# Fitting a nanobody to a YgiT-type zinc finger domain protein

A surface that mixes hydrophobic groups with charges poses a chemical problem: a binder must cover the former without leaving the latter short of water or polar partners. The site considered here, on a YgiT-type zinc finger domain protein from Eubacteriales, was of this kind, and the binder was a nanobody. All structures and outcomes below were computed from a structural model, so they are plausible but untested predictions.

Target sequence: MCVYCGGSLEKATTDFVEKIDNYIIVIKNVPCEKCTQCGEEYFSDPVARKIEAILDGIQRISSEITVTVIDYPKAA

Starting nanobody: QLQLVESGGGLVQAGGSMRLSCAASGSISYYVMGWHRQAPGKQRELVAAIYGDATRYDDSVKGRFTISRDNTKNTVYLQMNSLKVEDTAVYYCARADGGHYDWDYWGQGTQVTVSS

Residues are numbered sequentially along each chain, not by an antibody scheme.

In the starting design, the binder's first recognition loop, CDR1, lay against the target helix bearing Asp45, Ala48, Glu52 and Leu55. CDR2 covered the target's Val3 and Tyr4 and the strand from Glu40 to Tyr42. CDR3 reached target Met1, Leu9 and Glu33, and its Arg95 formed a salt bridge with target Asp45. Each trial was made from, and compared with, the best design up to that point, called the baseline.

## The rim of the interface

In trial 1, Ser29Tyr in CDR1 ranked worse and was dropped. The serine had only grazed target Glu52, and the tyrosine variant could not be placed reliably on the target. A rigid ring may have been awkward here, but so slight an original contact did not explain the result.

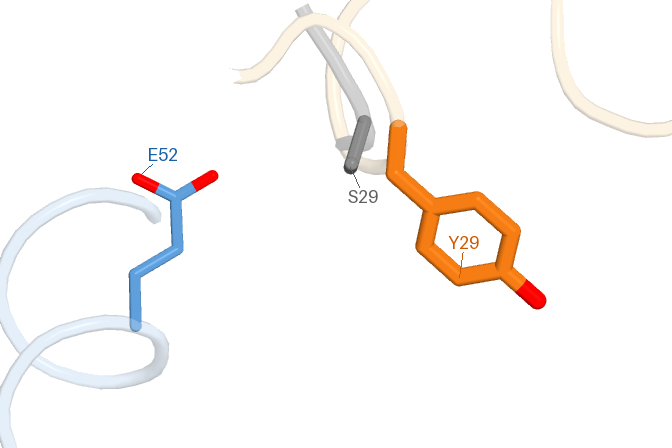
Ser29Tyr beside target Glu52, with the old side chain in gray, the new one in orange and the target in blue. In every panel, a dashed line is a polar contact in that particular model; the text follows the consensus of the predictions, so the two can differ.

Trial 2, Thr55Pro in CDR2, left predicted binding essentially unchanged. A glancing contact with target Val3 gave way to one with Tyr4. Binder Ala54 stopped packing against Tyr4, but it and Tyr51 gained backbone hydrogen bonds to that residue, while binder Tyr30 reached target Ile51. These exchanges brought no clear advantage, and threonine stayed.

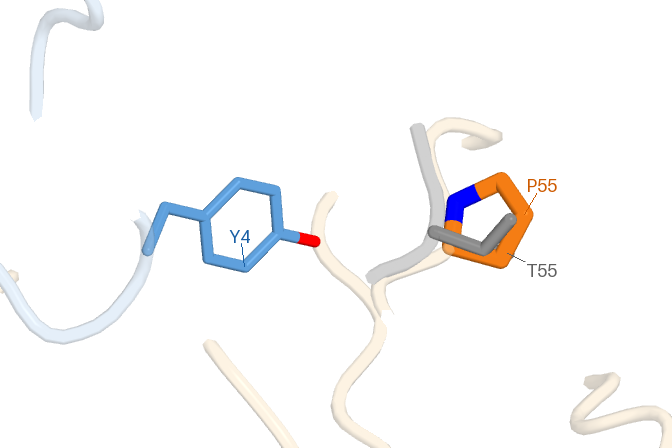
Thr55Pro near target Tyr4, with the old binder laid onto the new pose.

His100Asp in CDR3, trial 3, ranked about level with the baseline and was not adopted. Histidine had rested against target Leu9 and Glu33 and hydrogen-bonded to the latter. Aspartate kept the Leu9 contact and bonded to the backbone of target Met1, while binder Asp97 settled against target Ser44. These gains may have offset the cost of placing a negative charge near Glu33.

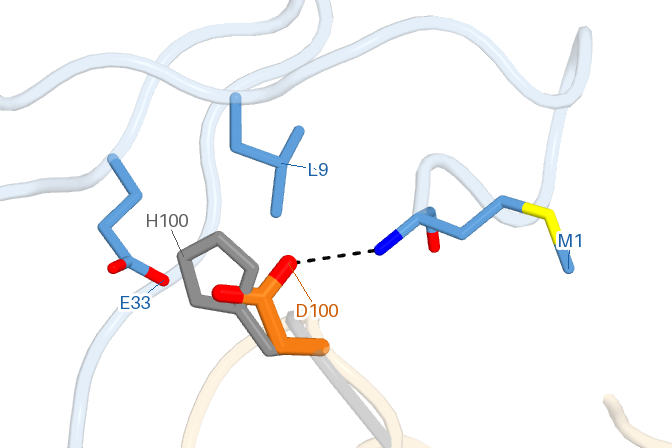
His100Asp with target Met1, Leu9 and Glu33.

## The target's amino terminus, helix and strands

The predicted effect of Gly99Val in CDR3, trial 4, was negative. Glycine had formed a backbone-to-backbone hydrogen bond with target Met1, whereas the valine variant had no dependable binding geometry. Glycine allows close approach between chains and backbone angles that are difficult for other residues, and valine probably compromised one of these properties.

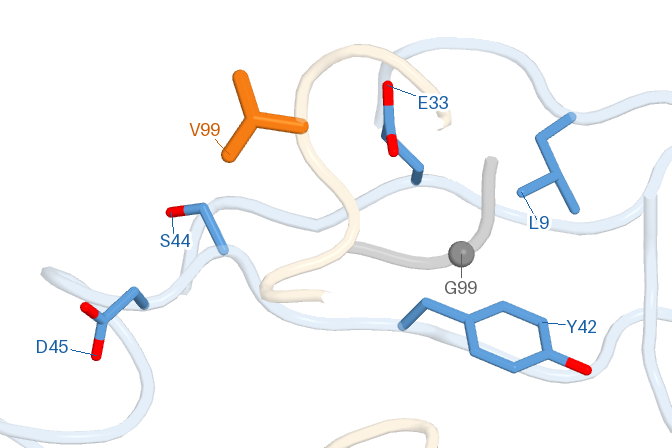
Gly99Val laid onto the baseline pose, among target Leu9, Glu33, Tyr42, Ser44 and Asp45.

Trial 5 combined Tyr30Ile, Tyr31Val, Ala54Ile and Asp97Tyr, and predicted binding was reduced. In the baseline, binder Tyr30 covered target Phe16, Glu52 and Leu55, while Tyr31 lay against target Ala48 and Asp45, hydrogen-bonding to the latter. Binder Ala54 touched target Val3 and Tyr4, and Asp97 bonded to the backbone of target Asp45. With all three loops altered and the resulting complex uncertain, no single substitution could be blamed.

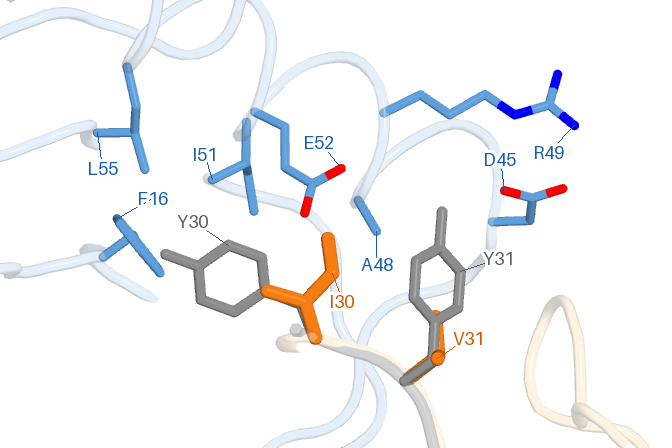
Tyr30Ile and Tyr31Val laid onto the baseline pose, with target residues including Phe16, Asp45, Ala48, Glu52 and Leu55.

Arg56Met in CDR2 ranked worse in trial 6. Arginine had leaned against target Val3, a contact that methionine might seem able to reproduce, yet the variant found no convincing placement. The polar end of arginine may have mattered, although its contact did not show how.

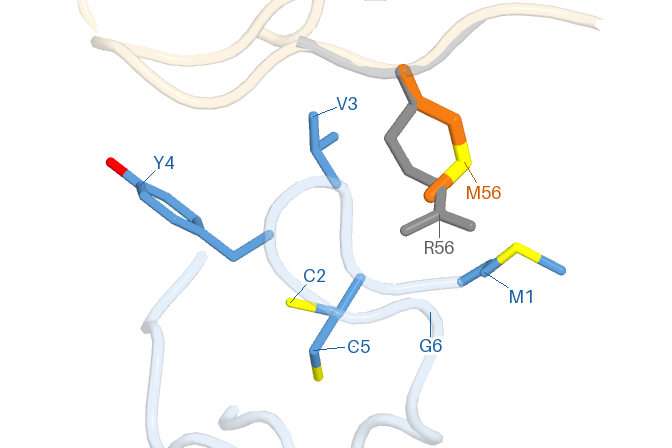
Arg56Met laid onto the baseline pose, beside the target segment from Met1 to Gly6.

In trial 7, Gly99Ile reduced predicted binding. The model no longer settled on a complex, leaving the fate of the backbone bond to target Met1 unknown. Like valine, isoleucine branches next to the main chain, and it probably crowded or stiffened CDR3 in the same way.

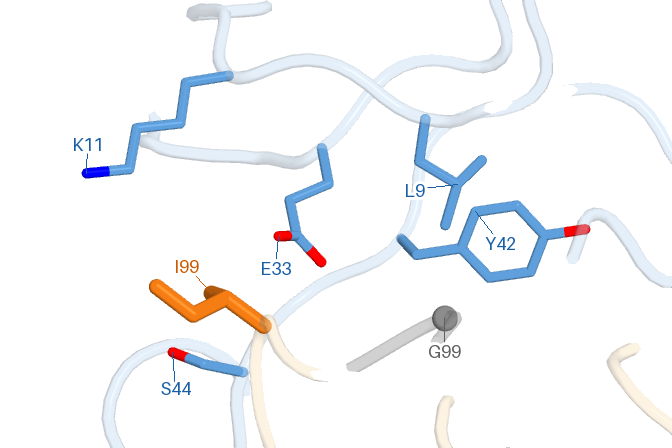
Gly99Ile laid onto the baseline pose, among target Leu9, Lys11, Glu33, Tyr42 and Ser44.

Trial 8 made Tyr30Val alone, with a negative predicted effect. The tyrosine had spanned Phe16 on a target strand and Glu52 and Leu55 on the helix. No trustworthy arrangement emerged with valine, which is hydrophobic but was probably too short to bridge these elements.

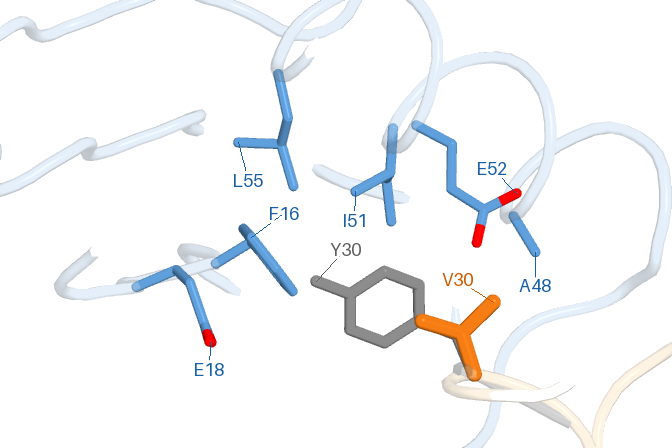
Tyr30Val laid onto the baseline pose, with target residues including Phe16, Ile51, Glu52 and Leu55.

Tyr51Phe in CDR2, trial 9, ranked worse. The tyrosine had nestled among target Val3, Tyr4, Glu40 and Tyr42 and hydrogen-bonded to the backbone of Glu41. Phenylalanine retained the ring and lacked only the hydroxyl, yet the binder's position became uncertain. This suggested that the hydrogen bond helped anchor the ring in its site.

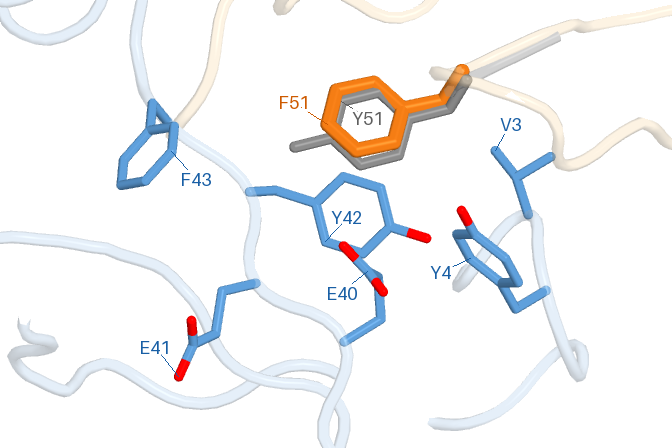
Tyr51Phe laid onto the baseline pose, with target Val3, Tyr4 and Glu40 through Phe43.

Predicted binding was reduced by Tyr105Phe in CDR3, trial 10. This tyrosine had merely brushed target Asp45 and Arg49, and the variant gave no reliable complex. A hydroxyl may suit such charged surroundings better than a bare ring, though the contacts were too faint to establish that.

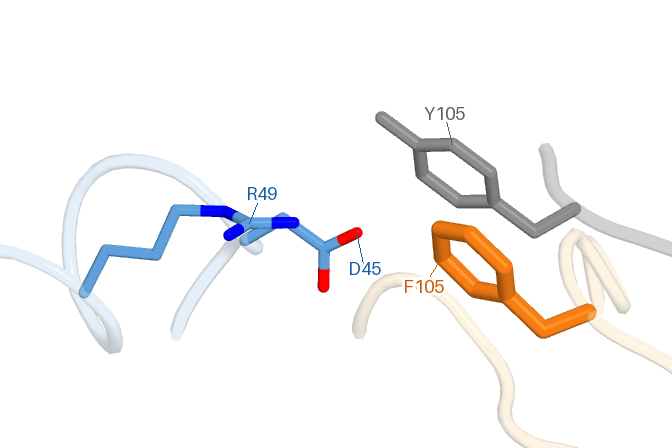
Tyr105Phe near target Asp45 and Arg49.

Trial 11 introduced Ile50Thr, Tyr51Asp, Ala54Arg and Gly99Ala together and ranked worse. Binder Ile50 had scarcely reached target Val3, but Tyr51 and Ala54 had covered both Val3 and Tyr4, and Gly99 had bonded to target Met1. The new contacts could not be assigned. Either charges over a hydrophobic patch or the loss of glycine could have been responsible, and the starting design remained the baseline.

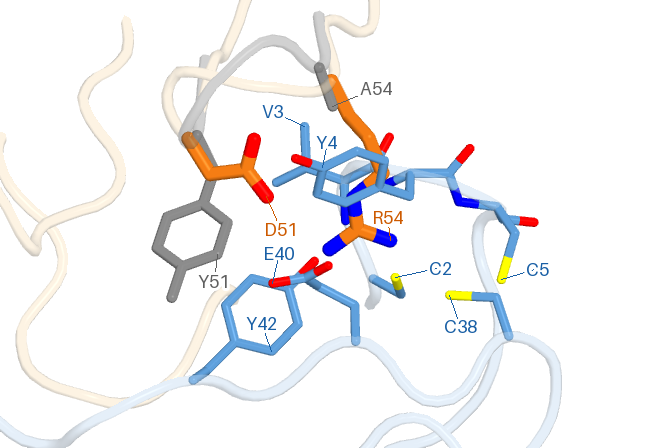
Tyr51Asp and Ala54Arg laid onto the baseline pose, with target residues including Val3, Tyr4, Glu40 and Tyr42.

## The tip of CDR3

In trial 12, His100Gly ranked far better and became the baseline. The histidine's packing and hydrogen bond disappeared, leaving only light contact with target Met1, Leu9 and Glu33. However, the backbone of binder Gly99 now bonded to Glu33, and binder Tyr105 bonded to target Arg49. Since aspartate had made little difference, the benefit probably came from the room or flexibility that glycine provided. A side chain can make respectable contacts and still keep its neighbours from better ones.

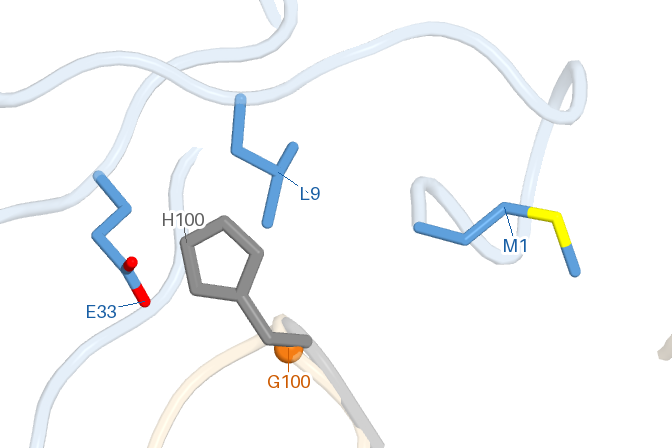
His100Gly with target Met1, Leu9 and Glu33.

Gly99Leu, trial 13, had a strongly negative predicted effect and was discarded. The glycine backbone had been bonding to both target Met1 and Glu33, and with leucine the complex was poorly defined. Leucine branches farther from the main chain than valine or isoleucine, so the difficulty seemed to extend beyond their particular shape.

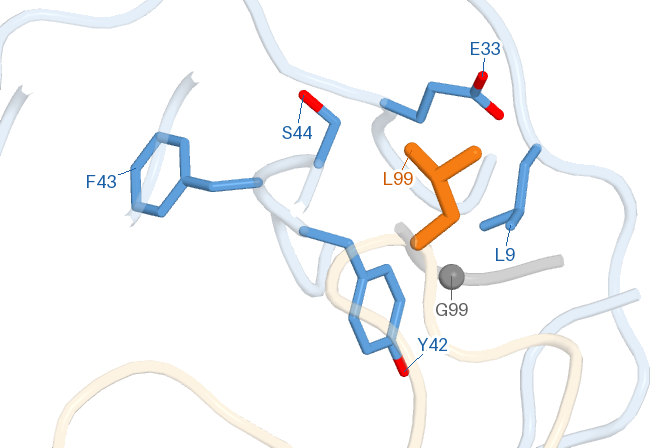
Gly99Leu among target Leu9, Glu33, Tyr42, Phe43 and Ser44.

## The patch around target Val3 and Tyr4

Trial 14 combined Ser29Arg, Ala49Ile, Asp53Thr and Asp97Asn, and predicted binding improved. In CDR2, Ile49 pressed against target Val3, which alanine had hardly reached. Thr53 made hydrogen bonds to target Tyr4, including a backbone bond, where aspartate had only skimmed it. Binder Arg29 remained peripheral, near target Glu18 and Glu52.

In CDR3, Asn97 preserved the bond to the backbone of target Asp45 while removing a negative charge near that acidic residue. Binder Tyr101 exchanged packing against target Val3 for a bond to the backbone of Met1. Fuller packing, added hydrogen bonds and less repulsion were all plausible contributors, but none was isolated. All four substitutions were carried forward.

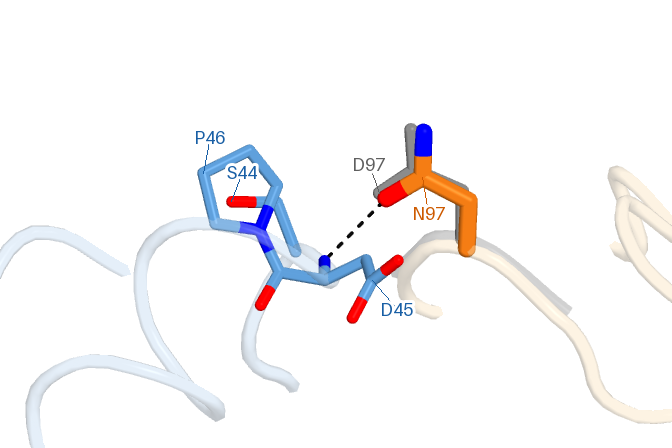
Asp97Asn beside target Ser44, Asp45 and Pro46.

Val32Leu in CDR1 ranked far worse in trial 15. Valine had fitted against both target Val3 and Tyr42, whereas leucine kept only the Val3 contact. The larger side chain thus reached less of the patch, implying that shape mattered more than added hydrophobic surface. Valine was retained.

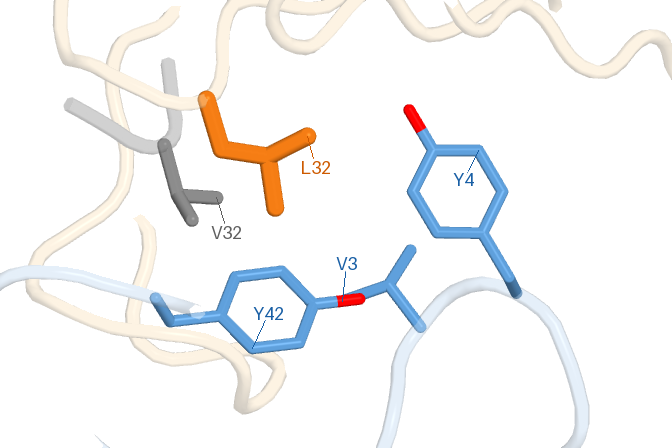
Val32Leu with target Val3, Tyr4 and Tyr42.

The predicted effect of Ala54Leu in CDR2, trial 16, was positive, and it entered the baseline. Alanine had touched target Val3 and Tyr4, while leucine lay across Tyr4 and Glu40. Binder Arg56 likewise shifted its packing from Val3 to Tyr4, and binder Tyr51 lost its packing against Val3. In CDR3, Asn97 met target Ser44 and Gly98 formed a backbone-to-backbone bond with target Phe43, although Tyr101 lost its bond to target Met1. The gain may have reflected both leucine's reach and this wider resettling.

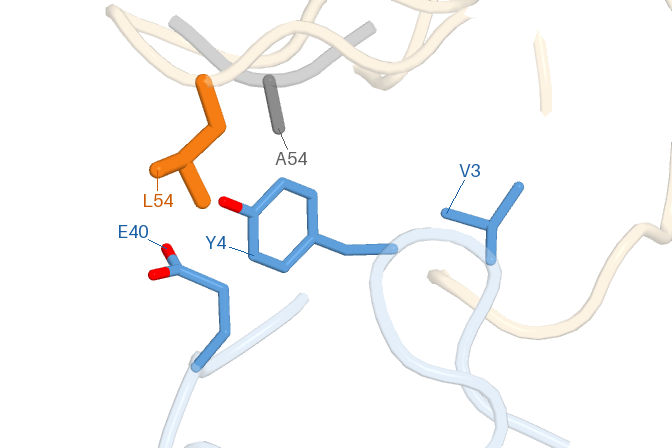
Ala54Leu with target Val3, Tyr4 and Glu40.

## The CDR3 backbone and the start of the target helix

In trial 17, Gly99Tyr greatly reduced predicted binding. By this stage, the glycine's backbone was bonded to target Glu33 and to the backbone of Val3 instead of Met1. Tyrosine replaced those bonds with packing against target Glu33 and Ser44. Binder Asn97 also lost contact with Ser44, and Gly98 lost its bond to target Phe43, suggesting that the ring displaced the adjoining stretch of loop.

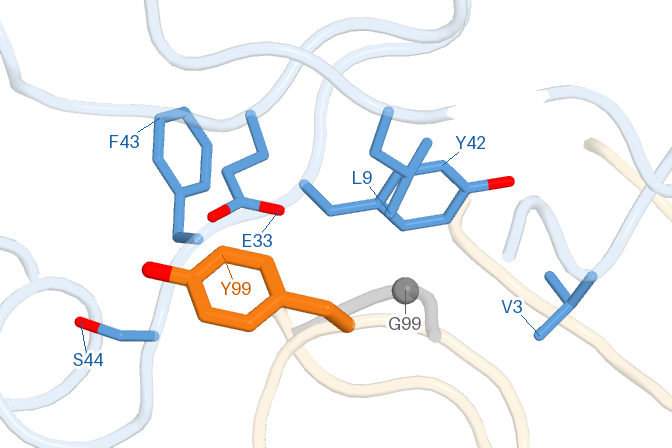
Gly99Tyr among target Val3, Leu9, Glu33, Tyr42, Phe43 and Ser44.

Trial 18, Tyr31His in CDR1, ranked worse. Histidine preserved the hydrogen bond to target Asp45 and the contact with Ala48, but no longer lay against Asp45 as tyrosine had. The larger ring apparently contributed coverage of the helix as well as a hydrogen bond, and it was kept.

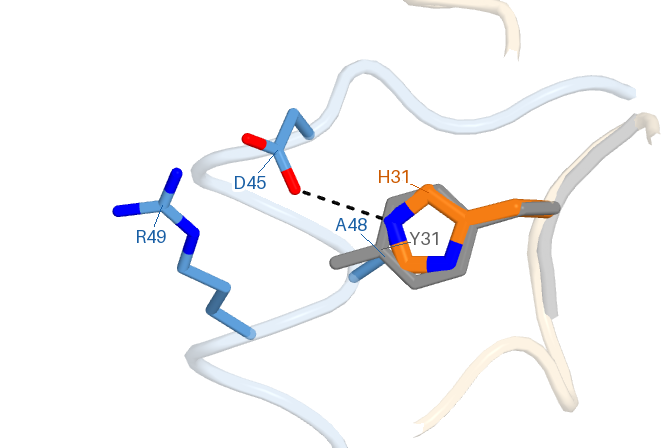
Tyr31His with target Asp45, Ala48 and Arg49.

Gly99Ala, made alone in trial 19, had a negative predicted effect. Alanine gained packing against target Leu9 and Tyr42 but gave up the backbone bonds to Val3 and Glu33, and binder Asn97 parted from target Ser44. Binder Gly100 gained a backbone bond to target Met1, and binder Asp104 no longer sat near the like charge of target Asp45, yet these changes did not compensate. Even a methyl group appeared to disturb the loop, so glycine stayed.

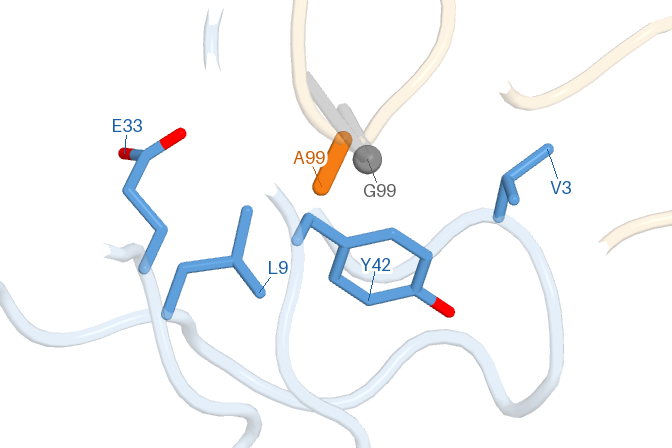
Gly99Ala among target Val3, Leu9, Glu33 and Tyr42.

## The interface as a whole

The best design was the baseline established in trial 16, carrying Ser29Arg, Ala49Ile, Asp53Thr, Ala54Leu, Asp97Asn and His100Gly. It ranked far better than the starting nanobody, and its interface was predicted with confidence.

Final nanobody: QLQLVESGGGLVQAGGSMRLSCAASGSIRYYVMGWHRQAPGKQRELVAIIYGTLTRYDDSVKGRFTISRDNTKNTVYLQMNSLKVEDTAVYYCARANGGGYDWDYWGQGTQVTVSS

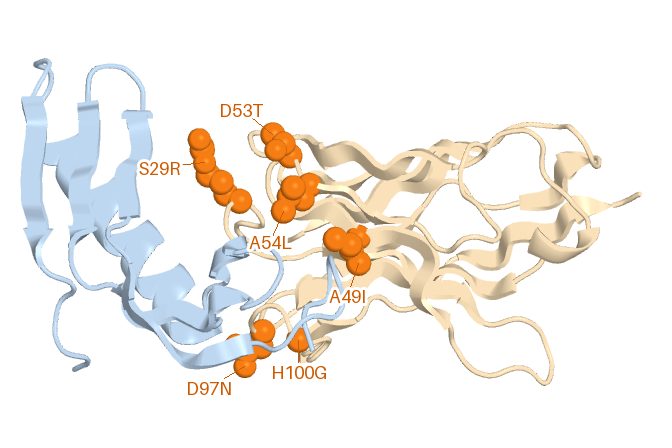
The whole final complex, with the target in pale blue, the binder in pale orange and the side chains that differ from the start as orange spheres.

Along the target helix, the predictions favored large aromatic side chains: binder Tyr30 spanning target Phe16, Ile51, Glu52 and Leu55 while bonding to Glu18, and binder Tyr31 covering target Asp45 and Ala48. Binder Ser27 and Arg95 supplied polar partners for target Glu52 and Asp45, although neither was varied.

Around target Val3, Tyr4 and the neighbouring strand, the predictions favored a compact valine at binder position 32, tyrosine with its hydroxyl at 51, leucine at 54 and arginine at 56. Binder Ile49 and Thr53 were supported only as a group with Arg29 and Asn97.

In CDR3, they favored a run of glycines from 98 to 100, which appeared to let the backbone itself bond to the target. The changes to avoid were adding a side chain at binder position 99, lengthening Val32, shrinking Tyr30 or Tyr31, and removing the hydroxyl from Tyr51 or Tyr105.